A binder for this site has to cover a greasy, mostly helical surface while accommodating the charged and polar groups scattered across it. The target is an ArsR family transcriptional regulator from Chloroflexota, possibly just one domain of it, and the binder is a 72-residue minibinder. All structures here are models, so every effect on binding is a prediction too.

Target: MSRKMSVIDDFAALLEATEVMQQLRKSLKEEPAHLLGDICRQYQGTGQPVPDHHLHFVGYMGEAALKALLSVGLIRRQPGGRLSLYCYEPTPEGLEQFERLNADGFYPR

Starting binder: MEELKKFLKKLKKKYPNDIEARMAAYQLETLISNPETLKALEKVFEEAEKKTGMPDDEDFFEIFFEALYKGD

Co-folded model of the target and the binder:
């Protein structure tokens, strides 16, 4: 028990030591929620699934967040139109999560 | 790499009602497919094993995940 707490502290120190690990921690905590919000806001504004080129994410960190949202069922992927390979829309569970995060003040106004 | 992948597969199933834990498992799975991220993680695991003497088993990875996700 006490050794487990000491190991947690040692891991925390190692994670703070590198920018790559700091970005990984931030991505795990924040990036899926930001991407979900982006998809939900666009979907509510247009009434249409969001084309993949309208998504605001960068690099493999954003790709990981997108795949996580798909895998847990907060969004679904559909075939795109002429300009996009895919488009995305929230599921009912995704909209519910978006509303909870918005109520908690996660999304800026 | 193979041991971490096995842990992540178990993690996706371990807490079926914890959507945040499930998302983190899927995110990590995608992220470790990048060689630079994998190398950085392997270095962290090596240093943690040196400091703690703890073998890289399921308890080790659970502590890692707790520090990574719940840190701050």
């Amino acid at each position: 028990m006490s050794r487990k707490m000491s190991v947690i502290d040692d891991f925390a120190a190692l994670l703070e030591a590198t920018e790559v690990m700091q970005q990984l921690r931030k991505s795990l905590k924040e990036e899926p929620a930001h991407l979900l919000g982006d998809i939900c806001r666009q979907y509510q504004g247009t009434g249409q699934p969001v084309p993949d080129h309208h998504l605001h994410f960068v690099g493999y960190m954003g790709e990981a967040a997108l795949k996580a949202l798909l895998s847990v069922g907060l969004i679904r992927r559909q075939p795109g139109g002429r300009l996009s390979l895919y488009c995305y829309e929230p599921t009912p569970e995704g909209l519910e999560q978006f509303e909870r995060l918005n109520a908690d003040g996660f999304y800026p106004r | 790499m193979e041991e971490l992948k096995k842990f992540l597969k178990k993690l996706k199933k371990k807490y079926p009602n914890d959507i945040e834990a499930r998302m983190a498992a899927y995110q990590l799975e995608t992220l470790i497919s990048n060689p630079e991220t994998l190398k950085a993680l392997e270095k962290v695991f090596e240093e943690a094993e040196k400091k703690t003497g703890m073998p890289d088993d399921e308890d080790f990875f659970e502590i890692f995940f707790e520090a990574l996700y719940k840190g701050d």

Initially, binder helix 2 lies across target L28, A64, A68 and V72, while helices 3 and 4 gather around target F11 and its neighbors. Each mutant is compared with the best design so far, the parent sequence. Mutations always refer to the binder.

K70H changes a helix 4 lysine that only grazes target K29. The calculation has no real preference between the two. The histidine rests against target I8 and binder Y69 picks up target K29, but binder L68 loses target L24, so the gains and losses may cancel. The parent sequence stays.

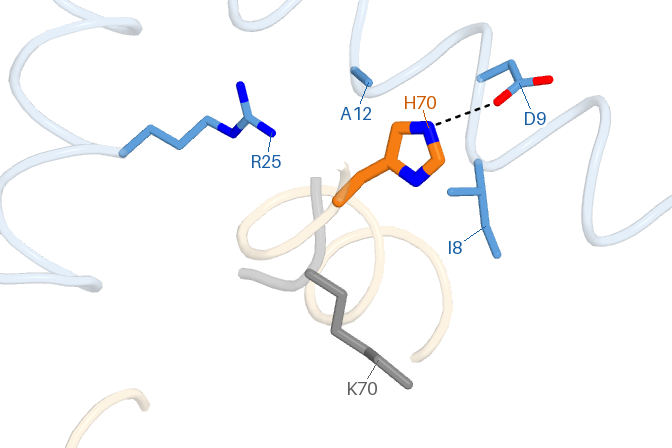
K70H near target I8, D9, A12 and R25, with the old side chain in gray, the new one in orange and target residues in blue. Dashes in these pictures mark polar contacts in a single prediction; the text goes by what most predictions agree on, which may be fewer bonds.

E66P replaces another helix 4 residue, one in faint contact with target K4 and I8. It is strongly disfavored by the calculation, which finds no reliable bound arrangement. Proline lacks a backbone NH and probably distorts a helix that carries several interface residues.

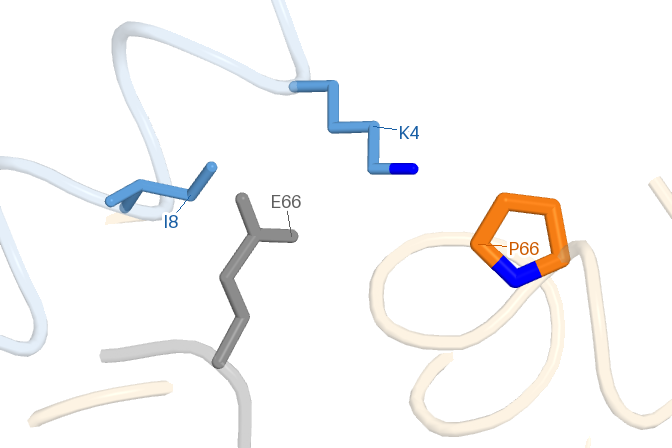
E66P laid onto the parent pose, beside target K4 and I8.

In I19W, the helix 2 isoleucine being replaced sits against target V72 and L74. This mutant is predicted to bind worse. Tryptophan keeps L74 and reaches target Q97 but gives up V72, suggesting that a compact branched chain fits this patch better than a broad ring.

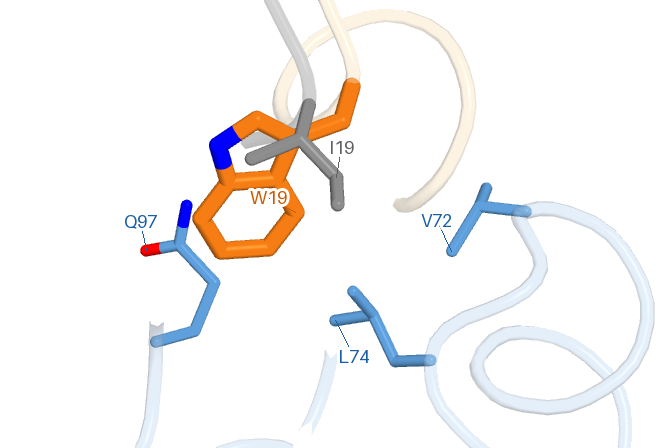
I19W with target V72, L74 and Q97.

F45L+A48D alters two helix 3 residues facing target F11, which F45 brushes and A48 contacts directly. Predicted binding is far worse, and the complex cannot be modeled with confidence. A carboxylate beside F11 and the acidic target D10 is a plausible cause, though losing the ring at 45 could also matter.

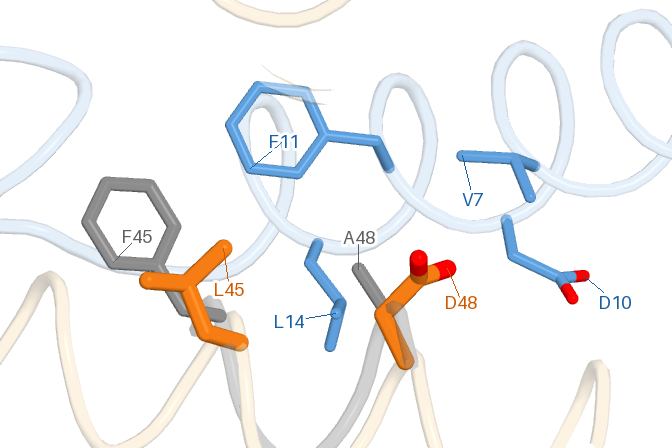
F45L+A48D with target V7, D10, F11 and L14.

Q27R+E47K involves both helix 2 and helix 3. Q27 hydrogen-bonds to the backbone of target S27 amid target L28, P32, A65 and A68, while E47 leans on target L14. The calculation strongly disfavors the pair and yields no dependable pose. Arginine may be hard to accommodate in that largely nonpolar niche, but the charge reversal at 47 could share the blame.

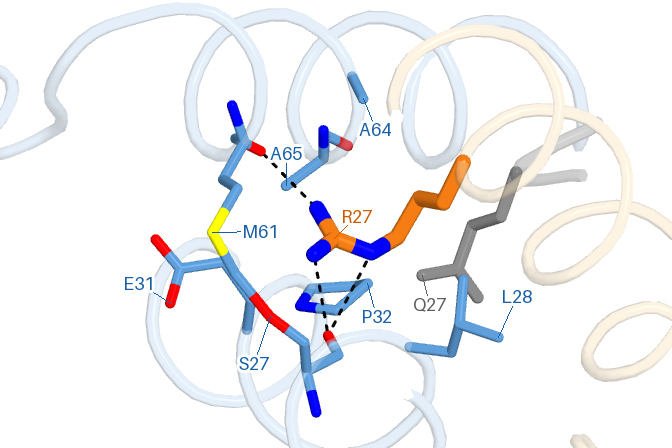
Q27R among target S27, L28, P32 and A65.

Y26N+Y69F changes two tyrosines: Y26 covers target A68, S71 and V72, and Y69 just skims target L28 and K29. This mutant is predicted to bind much worse, again without a trustworthy placement. Asparagine would leave much of the surface under Y26 uncovered, making it the likelier culprit, although neither mutation is tested alone.

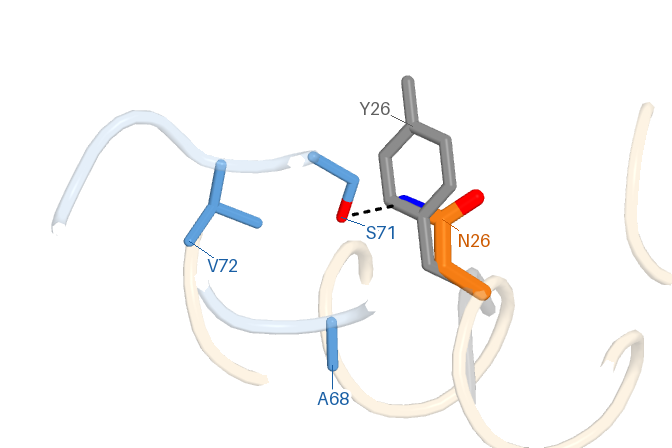
Y26N facing target A68, S71 and V72.

Q27K is a single mutation of the glutamine that bonds to target S27 and nestles against target L28 and P32. It is disfavored by the calculation, and the pose is uncertain. Together with the arginine mutant, it suggests that this niche is a poor home for positive charge.

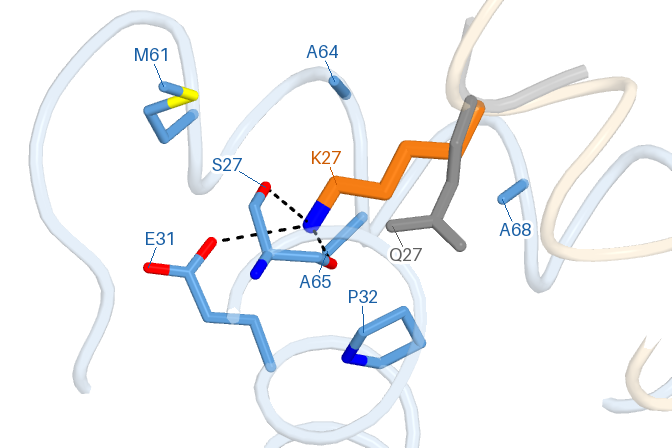
Q27K with target S27, E31, P32 and A65.

A48M lengthens the helix 3 alanine that touches only target F11. The mutant is predicted to bind better and becomes the parent sequence. Methionine spans target D10, F11 and L14, and binder K51 forms a salt bridge with D10, although binder L68 and G71 shed some contacts. A flexible nonpolar chain probably fills space that alanine leaves empty, which also fits the poor result for the aspartate-containing mutant.

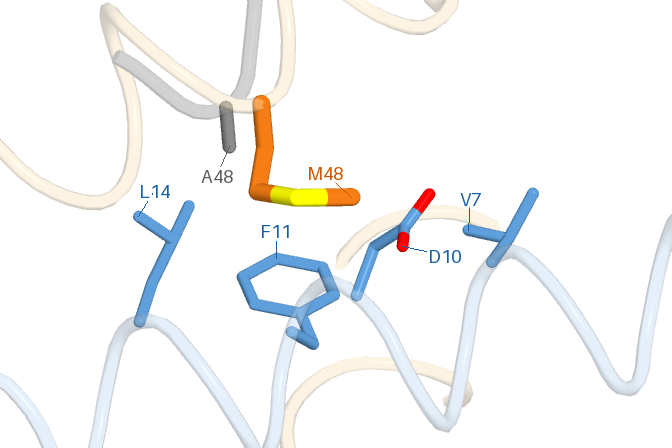
A48M with target V7, D10, F11 and L14.

M23Q+Q27N modifies adjacent turns of helix 2. In the current parent, M23 contacts target P32, A68, V72 and L74, and Q27 makes two hydrogen bonds to target S27. Binding is predicted to be worse. Q23 loses L74, while N27 keeps only the bond to the S27 backbone and no longer reaches target P32 or A65. Either the added polarity at 23 or the shorter reach at 27 could be responsible.

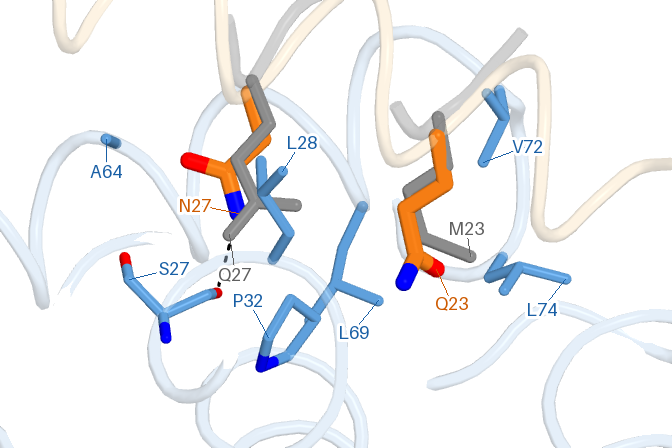
M23Q+Q27N with target S27, L28, P32, V72 and L74.

G71Y puts a side chain on a loop glycine near the C-terminus that now hardly meets target K29. The calculation favors it, and it is carried forward. The tyrosine lies against target A12 and its backbone hydrogen-bonds to K29, while binder K70 loses its backbone bonds to target R25 and K29. The benefit probably comes from covering additional surface with the ring.

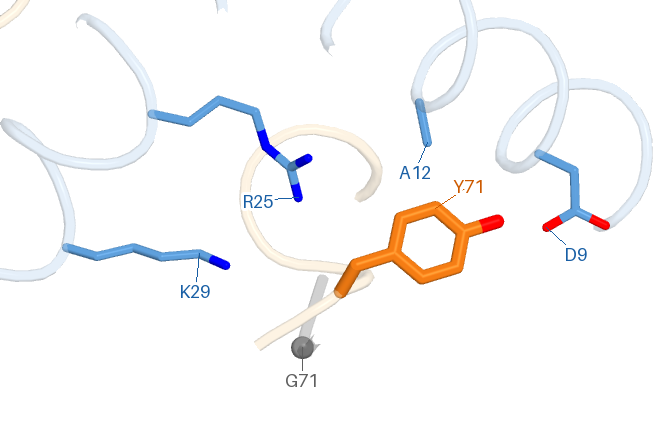
G71Y with target D9, A12, R25 and K29.

Q27M swaps the amide that bonds to target S27 for a thioether of similar length. This mutant is predicted to bind worse. Methionine retains the contacts with target L28, P32, A64 and A65 and adds A68, but it cannot reproduce the hydrogen bonds. Across the substitutions here, the niche seems to prefer glutamine's combination of reach, polarity and neutrality.

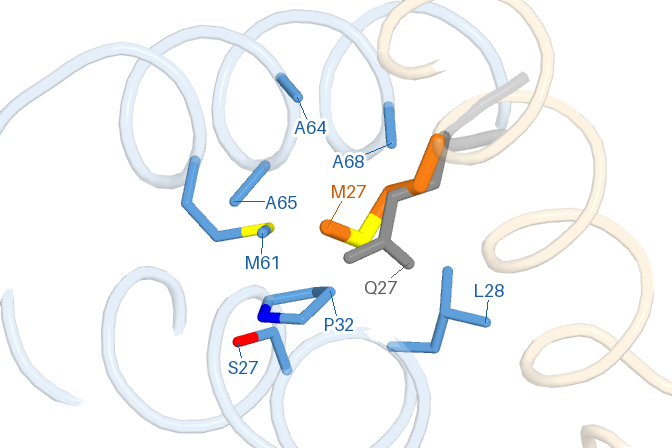
Q27M with target S27, L28, P32, A64 and A68.

V44G removes a helix 3 side chain that sits among target F11, L14, L15 and M21. The calculation disfavors this by a wide margin. Glycine retains only a trace of contact with M21, and binder Q27 and L31 lose contacts farther away. A cavity in the hydrophobic cluster and a more flexible helix are both likely costs.

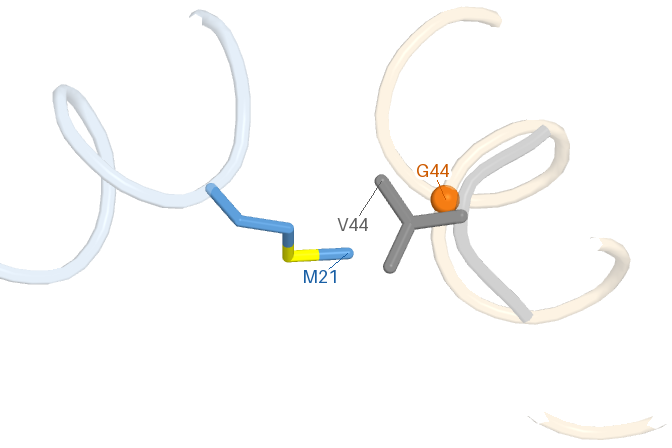
V44G near target M21, with the old binder laid onto the new pose.

M23I+Y69F combines mutations in helices 2 and 4. M23 currently touches target P32, A68, L69 and V72, while Y69 is only loosely associated with target L28 and K29. The pair is predicted to bind better, so both join the parent sequence. I23 keeps just P32 and V72, F69 settles onto target L28, and binder T30 and N34 gain backbone hydrogen bonds with target Y60. A snugger nonpolar fit may explain this, but neither mutation can take the credit alone. The result does add to the suspicion that Y26N drives the earlier loss.

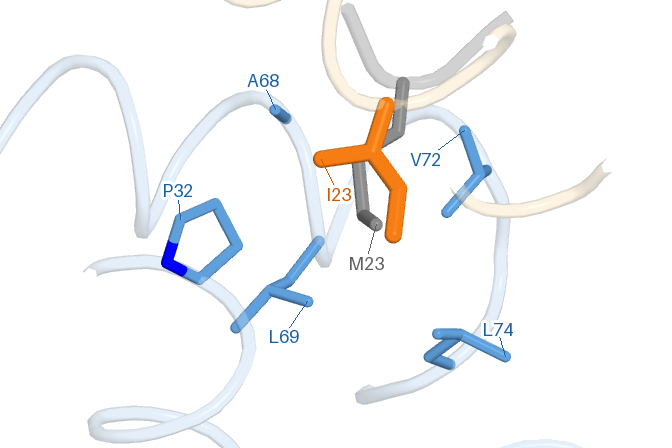
M23I with target P32, A68, L69, V72 and L74.

A67Y+F69L redistributes bulk along helix 4, where A67 touches target F11 and A12 and F69 rests on target L28. It is disfavored by the calculation. Y67 adds target L15 and R25, including a backbone hydrogen bond to R25, but L69 scarcely reaches target L28, and binder F45 loses target F11. The large ring may crowd the interface, or the smaller leucine may cost more than the tyrosine gains.

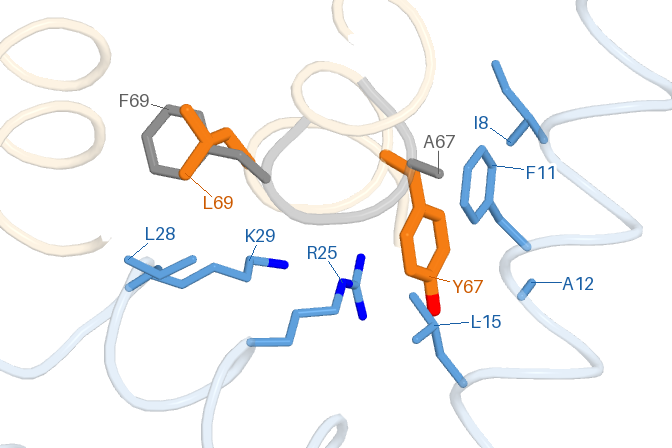
A67Y+F69L with target F11, A12, L15, R25 and L28.

N34E+T37I sits where a loop leads into helix 3. N34 contacts target Y60 and makes a backbone hydrogen bond with it, whereas T37 lies at the fringe of target M21. Predicted binding is better, and both mutations are kept. E34 and I37 each contact Y60, and binder E36 now hydrogen-bonds to it. Fuller coverage of that tyrosine seems to outweigh the lost backbone bonds, including the one between binder Q27 and target S27, though the two contributions cannot be separated.

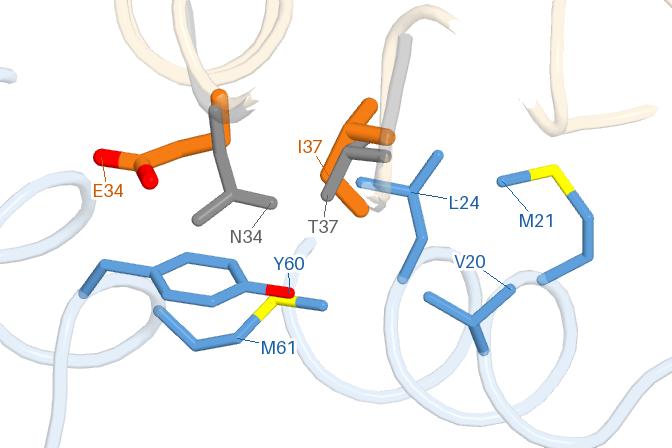
N34E+T37I with target V20, M21, L24 and Y60.

E36H+F64Y changes the glutamate that touches target V20 and bonds to target Y60, along with a phenylalanine lying against target F11 and L15. This mutant is predicted to bind far worse. H36 has no consistent partner, Y64 loses L15, and binder V44 loses L15 as well. Both the missing hydrogen bond and a hydroxyl pushed into the nonpolar cluster are plausible causes.

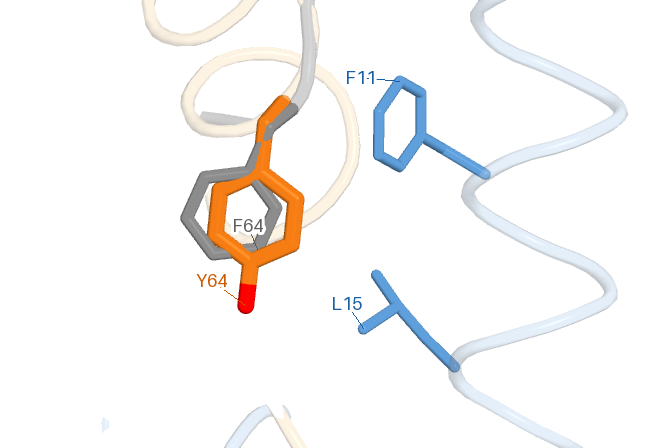
F64Y with target F11 and L15.

The best design overall carries M23I+N34E+T37I+A48M+Y69F+G71Y. It has a confidently modeled interface and is predicted to bind far better than the starting binder.

Final binder: MEELKKFLKKLKKKYPNDIEARIAAYQLETLISEPEILKALEKVFEEMEKKTGMPDDEDFFEIFFEALFKYD

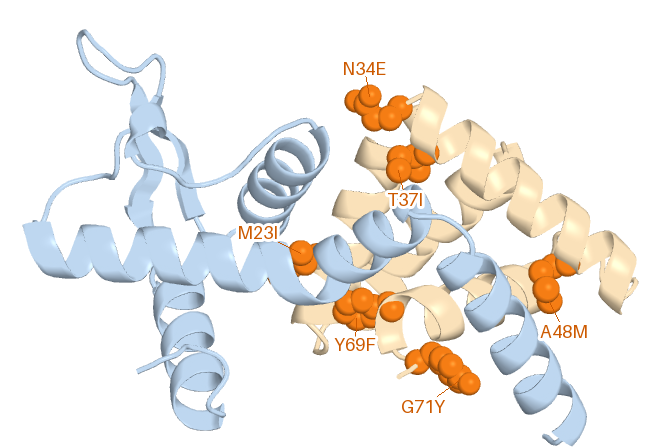
The final complex, with the target in pale blue, the binder in pale orange and side chains that differ from the start as orange spheres.

The predictions favor nonpolar coverage of target F11, L14 and L15, supplied by binder V44, M48 and F64 with help from F45, F60 and I63. Along helix 2, they favor isoleucine at 19, a compact nonpolar residue at 23 and a ring at 26 around target V72, with the last two supported only by paired mutations. Glutamine beats every alternative tried at 27, even though its hydrogen bonds are absent from the final model. At the edges, the favored design surrounds target Y60 with binder E34, E36 and I37, places F69 on target L28 and Y71 on target A12, and forms salt bridges from binder K51 and D72 to target D10 and K29.

The models argue against proline at 66, glycine at 44, tryptophan at 19 and positive charge at 27. With less certainty, they also discourage a carboxylate or hydroxyl in the cluster around target F11. Added bulk seems to help where there is open surface to cover and existing packing is largely preserved.